# Shaping a nanobody around an anti-sigma factor antagonist

A methionine projecting from a helix marked the centre of the site on this target, an anti-sigma factor antagonist from candidate-phyla bacteria. The starting binder, a nanobody, surrounded it with side chains from its CDR loops and framework.

Target sequence: MRFTVEIRDGVLLVSLLADLTFDWFMEFDEQIRQALAPQVTHGILDLSRAHHLDSSGLGVIARLHRDLKARGGGLILAGVVPPIDNLLQMVGFHHHLRMYPTLEEALATLRLAPRTPQN

Starting nanobody: EVQLVESGGGLVRAGGSLRLSCAASLRSSDINILAMGWFRQDPGKEREFVAAIPWSTDYTSYPDSVKGRFTISKDNARNAVYLQMNNLKPEDTAVYYCAVLALYGRSNLLRLYWGQGTQVTVSS

Predicted complex (target, then binder):
């Protein structure tokens, strides 16, 4: 499994389990599109397990952000640490969307509770 | 592969100015520059972002610590980027590294290349 998608309290939560690359970005994009009900306006994309991005990955992130902005919200990036942090700063993503080093910080900005470990 | 040559570092008094230059040499026509920029590093610390400029636009970015004092510019024809540093403070003392974000041709792989660094020392 390359990623997870869930809706929690009306917020799209996406976690990458592998690098978002040209090999599977169309599947990712399609599943996100299917999960975006009309009332969903905000999302969090957790990058903490990704080590690299390619141009396809950057494009998908930018498009998802634009789609959520059009709904009145936007995309928040979580798990943004070096080297991904350096890369995103070089392309200027920090001017367009919010980025946080941890998922917990990103969740807090939307008033979502941290994910409880285990059942 | 990308090779980066920085120049323009040195010793300057607080309140002074320096201009850093960096030229990129591309070893293959399959390499496309997406952005160039500058980071700086004190010994024993992580590299800190200083400035970046995309290759296709003039949309510059800076952290608050240097905003208003530092200006990045580019020369696309020479694959070069420049950092004008004004009103320098002792806190600006660091090794400054040029960085290039490049797309490697057919693979769409993004790579971040670093220069050797140039020392900037700001004395009181």
């Amino acid at each position: 499994m390359r990623f997870t998608v869930e809706i929690r309290d009306g917020v799209l939560l996406v976690s990458l389990l592998a690098d978002l690359t040209f090999d599977w970005f169309m599947e990712f994009d399609e599943q996100i599109r299917q999960a975006l009900a009309p009332q969903v306006t905000h999302g969090i994309l957790d990058l903490s397990r990704a080590h690299h991005l390619d141009s396809s990955g950057l494009g998908v992130i930018a498009r998802l952000h634009r789609d959520l902005k059009a709904r009145g919200g936007g995309l928040i990036l979580a798990g943004v640490v070096p080297p991904i942090d350096n890369l995103l700063q070089m392309v200027g993503f920090h001017h367009h969307l919010r980025m946080y080093p941890t998922l917990e910080e990103a969740l807090a900005t939307l008033r979502l509770a941290p994910r409880t470990p285990q059942n | 592969e990308v090779q980066l040559v920085e120049s323009g570092g040195g010793l300057v008094r607080a309140g002074g100015s320096l201009r850093l230059s960096c030229a990129a040499s591309l070893r293959s026509s399959d390499i496309n520059i997406l952005a160039m920029g500058w980071f700086r590093q004190d010994p024993g610390k992580e590299r800190e972002f200083v400035a970046a400029i995309p290759w296709s636009t003039d949309y510059t970015s800076y952290p608050d610590s240097v905003k208003g004092r530092f200006t990045i510019s580019k020369d696309n024809a020479r694959n070069a980027v420049y950092l004008q540093m004004n009103n320098l403070k002792p806190e600006d003392t660091a090794v400054y590294y040029c960085a290039v974000l490049a797309l490697y041709g057919r693979s769409n792989l993004l790579r971040l290349y670093w220069g050797q660094g140039t020392q900037v020392t700001v004395s009181s």

Nothing was measured in a lab: the structures were predicted, and each effect was judged by how the modelled interface scored. Residues are numbered sequentially along each chain, not by an antibody scheme. Every replacement was made in the nanobody, and each variant was built on and compared with the best design so far, the current lead.

## The methionine cradle and the CDR3 patch

That methionine, target M90, rested among binder A35, F39, A52, A99, L101 and L112. Nearby, CDR3 lay across the target's stretch from L53 to L58, while CDR2 met target H95.

The first variant was Y59→L/A99→F/N108→K. In CDR2, Y59 had leaned on target H95. In CDR3, A99 had touched target M90, and N108 had shared a backbone hydrogen bond with target S55. The variant scored far below the starting design and gave no reliable pose. Phenylalanine may have crowded the methionine, though any of the replacements could have contributed.

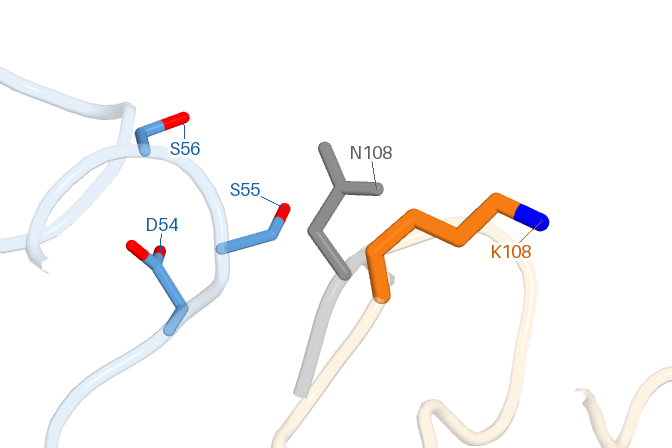
N108→K is laid onto the earlier pose, with the old side chain gray, the new one orange, and target D54, S55 and S56 blue. Each close-up shows one of several predicted models, with close polar atoms joined by dashes; some don't hold up in repeat predictions, and the text doesn't count them.

In G37→P/T60→I/L110→Q, the first two positions had only grazed the target, CDR1's G37 at M90 and CDR2's T60 at H95. CDR3's L110 had nestled against target L53, D54, L58 and L87. This combination fell far below the current lead, with no dependable complex predicted. A polar amide would plausibly be a poor substitute among those leucines, and proline could have strained the backbone.

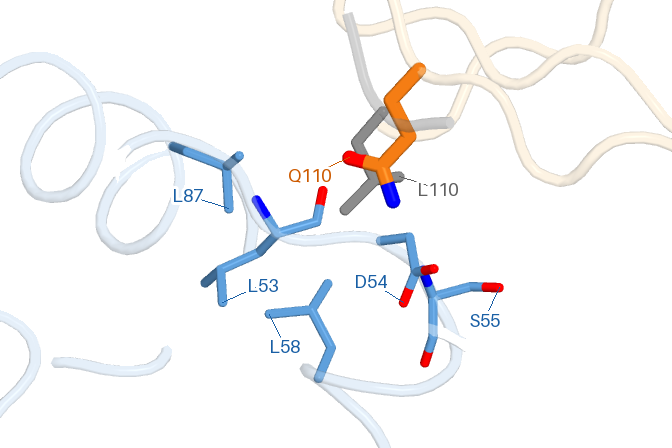
L110→Q is overlaid on the earlier pose among target L53, D54, S55, L58 and L87.

A35→Y/G37→S enlarged two CDR1 residues beside target M90, which A35 had pressed against and G37 had brushed. It scored far below the current lead and could not be placed with confidence. Added bulk near the methionine was a possible cause, but the two effects could not be separated.

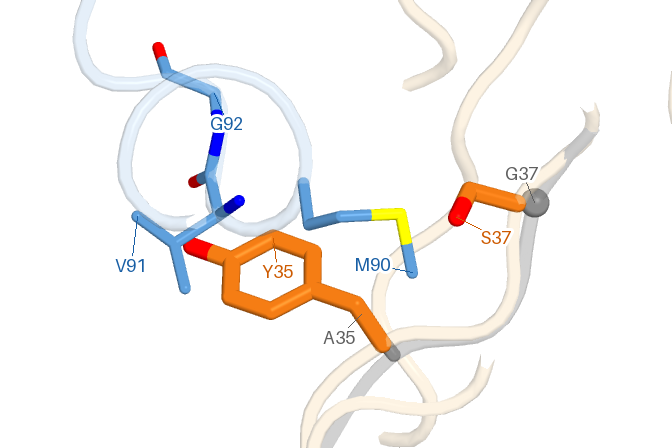
A35→Y/G37→S is superimposed on the earlier pose near target M90, V91 and G92.

Next, G37→E/A99→I/N108→D changed two small neighbours of target M90 and the asparagine whose backbone bonded to target S55. The result was far below the current lead, without a trustworthy pose. Charge may have mattered, since E37 would have sat near a nonpolar side chain and D108 near the target's acidic D54.

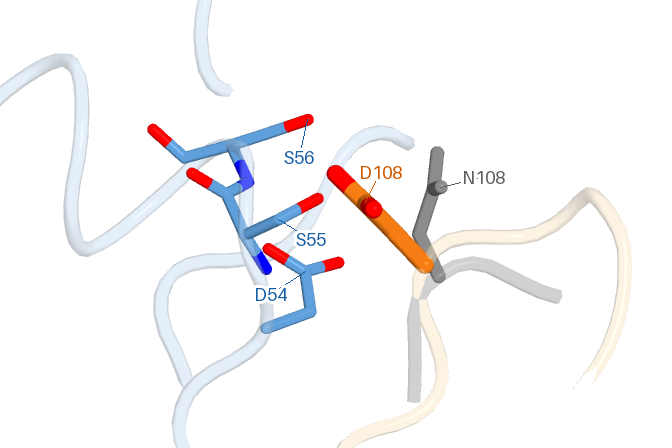
N108→D is set on the earlier pose beside target D54, S55 and S56.

L103→P/N108→V/L110→R lay entirely within CDR3. L103 had skimmed target S55, N108 had bonded to its backbone, and L110 had sat against the target's leucines. This variant scored far below the current lead, and its placement was uncertain. Burying arginine among leucines would be costly, and proline might also have bent the loop.

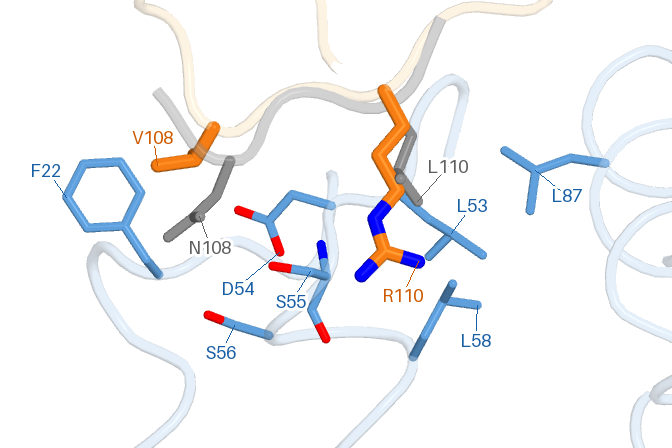
N108→V/L110→R is laid onto the earlier pose by target F22, L53, D54, S55, L58 and L87.

I31→V/L103→K shortened a CDR1 residue with no consistent target contact and put a charge where L103 had lightly met target S55. It scored above the starting design and became the current lead. V31 still had no stable partner, K103 only brushed S55, and binder Y59 loosened its contact with target H95. These contacts did not explain the gain.

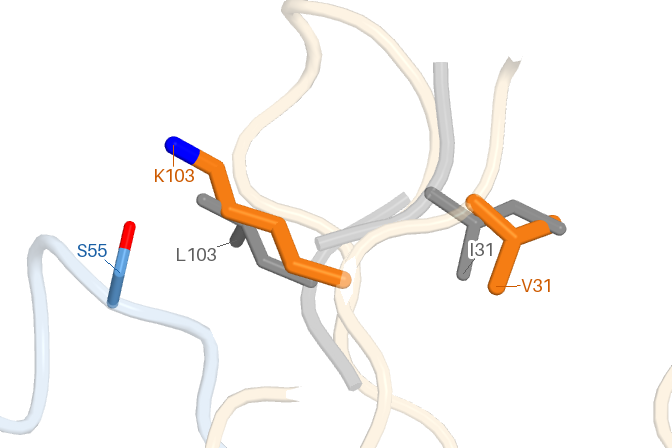
I31→V/L103→K is shown with target S55.

G37→Q/L110→F replaced the glycine bordering target M90 and the leucine that now touched target D54, S55 and L58. The pair landed far below the current lead and yielded no convincing pose. Phenylalanine kept position 110 hydrophobic, so its shape may have fitted poorly, or position 37 may have lacked room for glutamine.

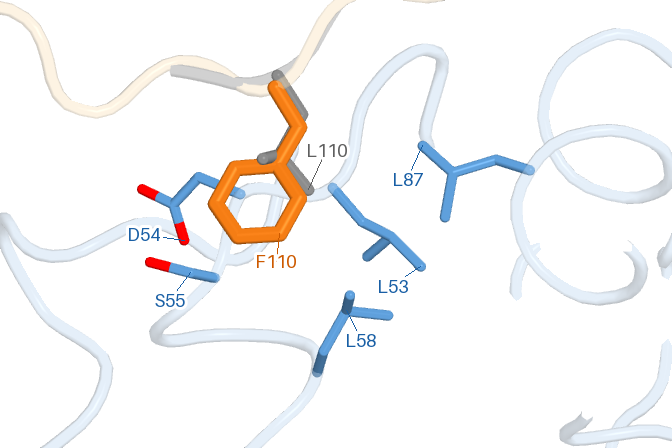
L110→F is overlaid on the earlier pose against target L53, D54, S55, L58 and L87.

## CDR2 and the rim of the cradle

A52→Y/L109→K altered a CDR2 alanine lying against target M90 and a CDR3 leucine with no lasting contact. It scored far below the current lead, leaving no reliable structure to inspect. Because only A52 had touched the target steadily, crowding by tyrosine was the simpler, though unproven, explanation.

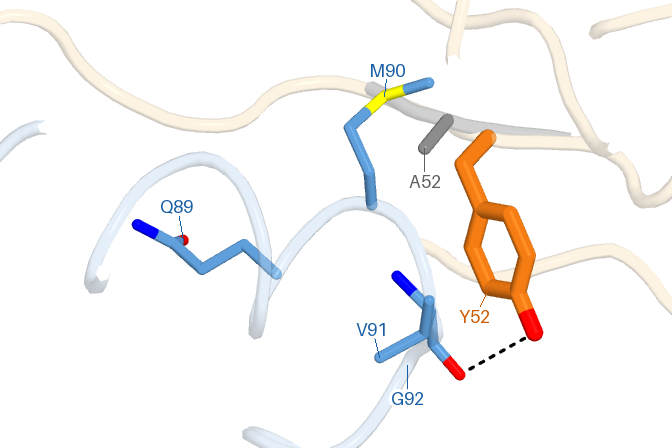
A52→Y appears beside target Q89, M90, V91 and G92.

Y59→N/N108→L/L112→V spanned the interface. Y59 had grazed target H95, N108 had touched target D54 and hydrogen-bonded to S55 and S56, and CDR3's L112 had rested on target N86 and M90. The variant scored about level with the current lead and was not kept.

L108 retained the backbone bond to target S55 and lay against F22 and D54, V112 met target L87 and M90, and N59 had no steady partner. Binder L109 reached target H52 and L110 gained a backbone bond to target L53, while binder A35 lost its contact with M90. Gains and losses may have cancelled. Backbone bonds need no particular side chain, which likely let one survive at position 108.

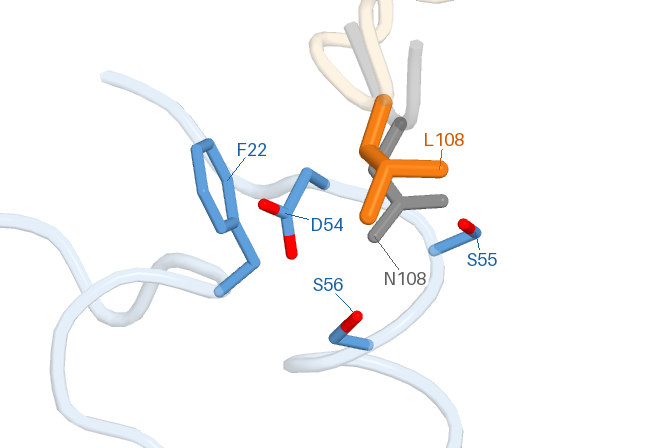
N108→L is drawn with target F22, D54, S55 and S56.

P54→R changed a single CDR2 residue that had made no consistent contact. It scored above the current lead and was carried forward. R54 lay against target V91, next to the central methionine. Arginine has a long hydrocarbon stem beneath its charged tip, and that reach probably extended the interface to a surface proline had missed.

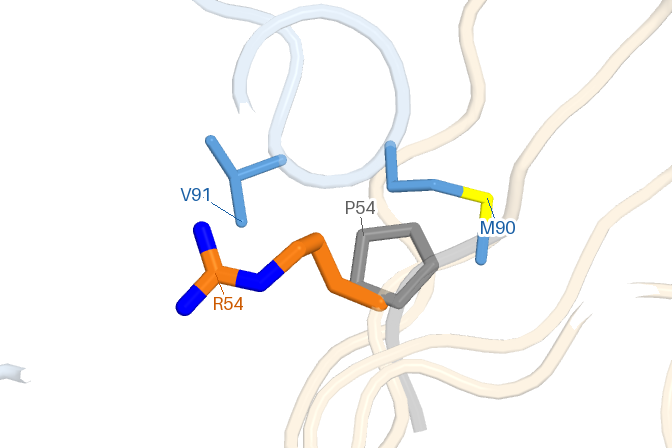
P54→R is shown next to target M90 and V91.

## The leucine patch and the methionine's neighbours

Before A35→Y/Y59→V/L110→V, A35 had touched target M90, Y59 had skimmed target V91, G92, H95 and H96, and L110 had covered target D54, S55, L58 and L87. The variant came in below the current lead.

Y35 found room against target M90 and V91, but binder L101 and L112 lost their hold on M90. V110 kept only target D54, and V59 made no stable contact. Valine seemed too short to reach the target's leucines, and tyrosine may have won its contacts at its neighbours' expense.

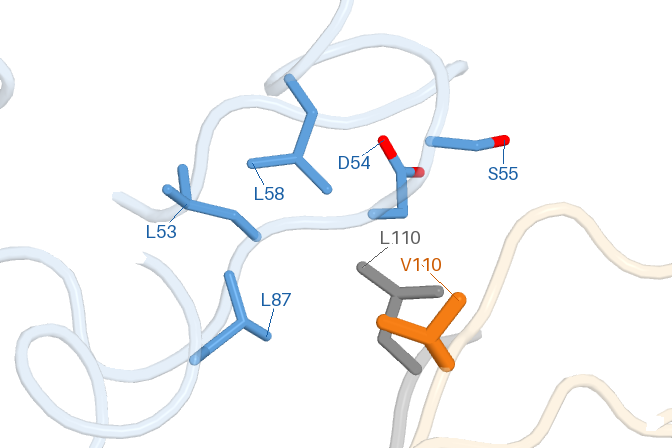
L110→V appears among target L53, D54, S55, L58 and L87.

A35→P/L110→F again changed the alanine beside target M90 and the leucine over target L58 and L87. It scored far below the current lead, with no credible pose. Proline removes a backbone hydrogen-bond donor and might have distorted CDR1, while a rigid aromatic ring may not have matched the surface that leucine fitted.

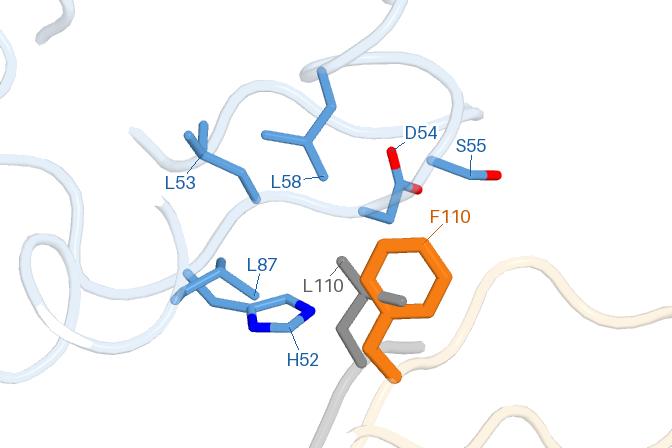
L110→F is drawn with target H52, L53, D54, S55, L58 and L87.

In A35→L/V100→D/N108→Q, A35 had rested on target M90, CDR3's V100 had just grazed it, and N108 had touched target D54 and bonded to S55. These replacements put the design far below the current lead and left its pose unresolved. Extra bulk or a partly buried charge near the methionine could have been responsible, and glutamine's share was unknown.

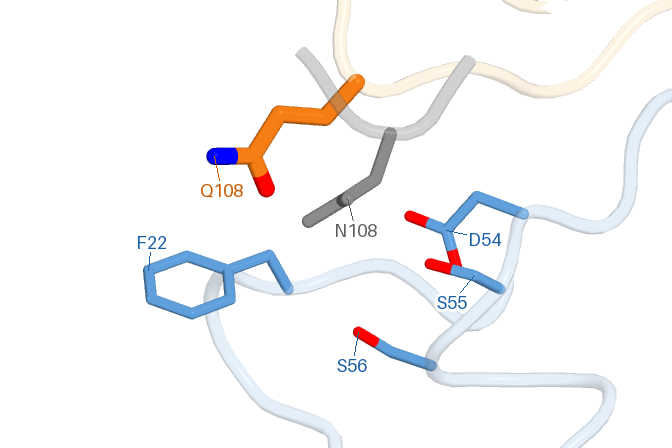
N108→Q is shown beside target F22, D54, S55 and S56.

## The CDR3 and CDR2 flanks

Y104→R/S107→T/N108→G changed two CDR3 residues without steady contacts and removed the side chain from the position that had engaged target D54 and S55. It scored above the current lead and took its place.

G108 only brushed target D54, but contacts formed around it. T107 met target F22, K103 hydrogen-bonded to target S55, and L109 settled on target H52. L110 gave up its contact with target S55 and gained a backbone bond to L53. Glycine's flexibility and threonine's extra methyl group may have helped the loop reseat, although no replacement was tested alone. R104 found no regular partner.

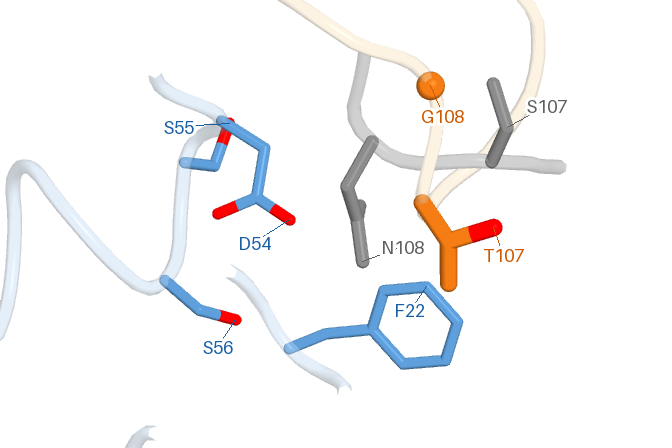
S107→T/N108→G appears with target F22, D54, S55 and S56.

D58→G/Y59→I altered adjacent CDR2 residues. D58 had lacked a stable contact, while Y59 now hydrogen-bonded to target H96. The score was essentially unchanged, and the current lead stayed. Neither new residue engaged the target steadily, but binder S61 bonded to target H95 and binder R111 to target H52. The tyrosine's bond was apparently either minor or replaceable.

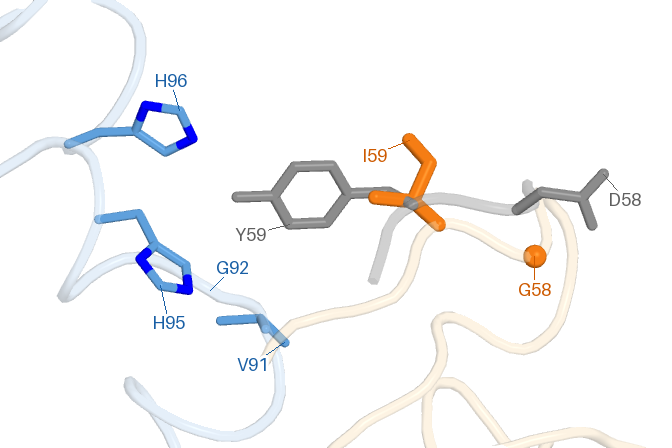
D58→G/Y59→I is drawn near target V91, G92, H95 and H96.

R54→L replaced the arginine that, in the current lead, both lay against target V91 and hydrogen-bonded to its backbone. This lone replacement scored far below the current lead. L54 still touched V91, but the hydrogen bond was gone. Nonpolar contact alone therefore seemed insufficient, suggesting that arginine's polar tip mattered.

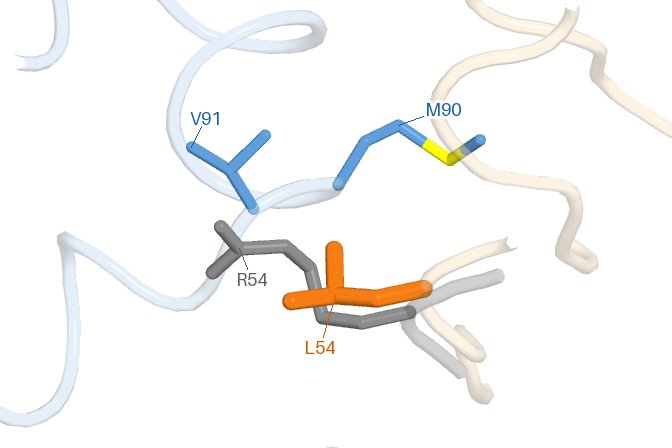
R54→L is shown beside target M90 and V91.

S61→G/G108→V removed a CDR2 side chain that had rested on target H95 and added one in CDR3 where glycine had grazed target D54. The variant scored far below the current lead.

G61 only skimmed H95. V108 touched target F22 and D54 and restored the backbone bond to S55, but binder K103 lost its bond to S55 and T107 lost F22. Valine may have displaced its neighbours, or the loosened H95 contact may have been costly. Leucine at 108 had appeared in a variant that scored level, so size alone was an incomplete explanation.

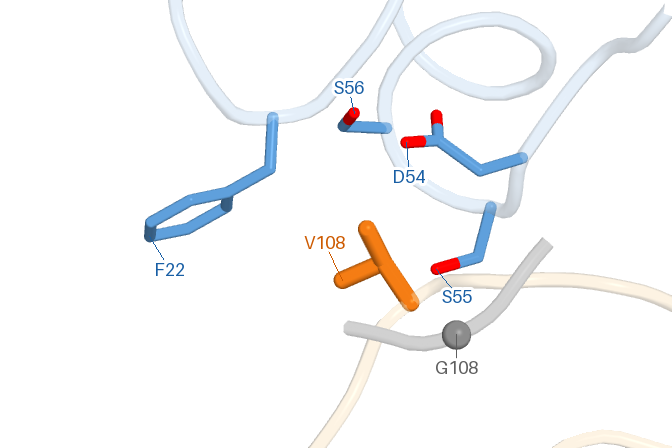
G108→V appears with target F22, D54, S55 and S56.

## The whole interface

The best design carried I31→V/P54→R/L103→K/Y104→R/S107→T/N108→G. It scored far above the starting nanobody, and its interface was predicted with confidence.

Final nanobody: EVQLVESGGGLVRAGGSLRLSCAASLRSSDVNILAMGWFRQDPGKEREFVAAIRWSTDYTSYPDSVKGRFTISKDNARNAVYLQMNNLKPEDTAVYYCAVLAKRGRTGLLRLYWGQGTQVTVSS

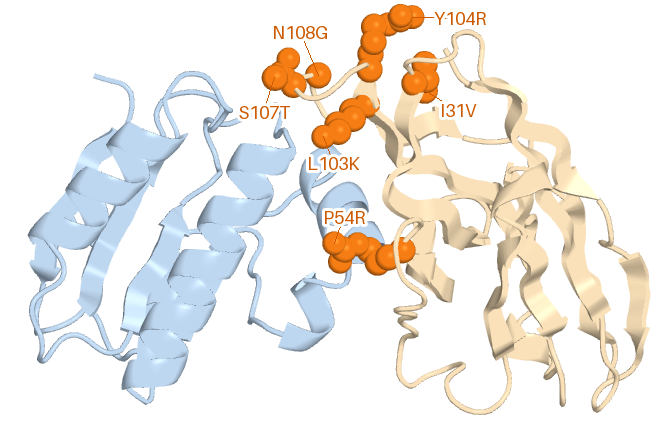
The final complex is shown with the target pale blue, the binder pale orange, and side chains that differ from the start as orange spheres.

The predictions favored a close-fitting nonpolar cradle for target M90, with small binder residues at A35, G37, A52 and A99 and larger hydrophobic ones at F39, L101 and L112. Binder F49 and W114 extended this surface, the first onto target Q89 and H94 and the second onto N86. The clearest single preference was arginine at binder position 54, reaching target V91 and its backbone.

In CDR3, the predictions favored leucine at 110 against target L53, L58 and L87. They also favored a loop combining K103, T107 and G108, which met target S55, F22 and H52. Binder position 59 appeared more tolerant of change.

They argued against trading R54 for leucine. With less certainty, because those replacements came in groups, they also argued against adding bulk, charge or proline around the methionine, and against making position 110 polar, shorter or aromatic.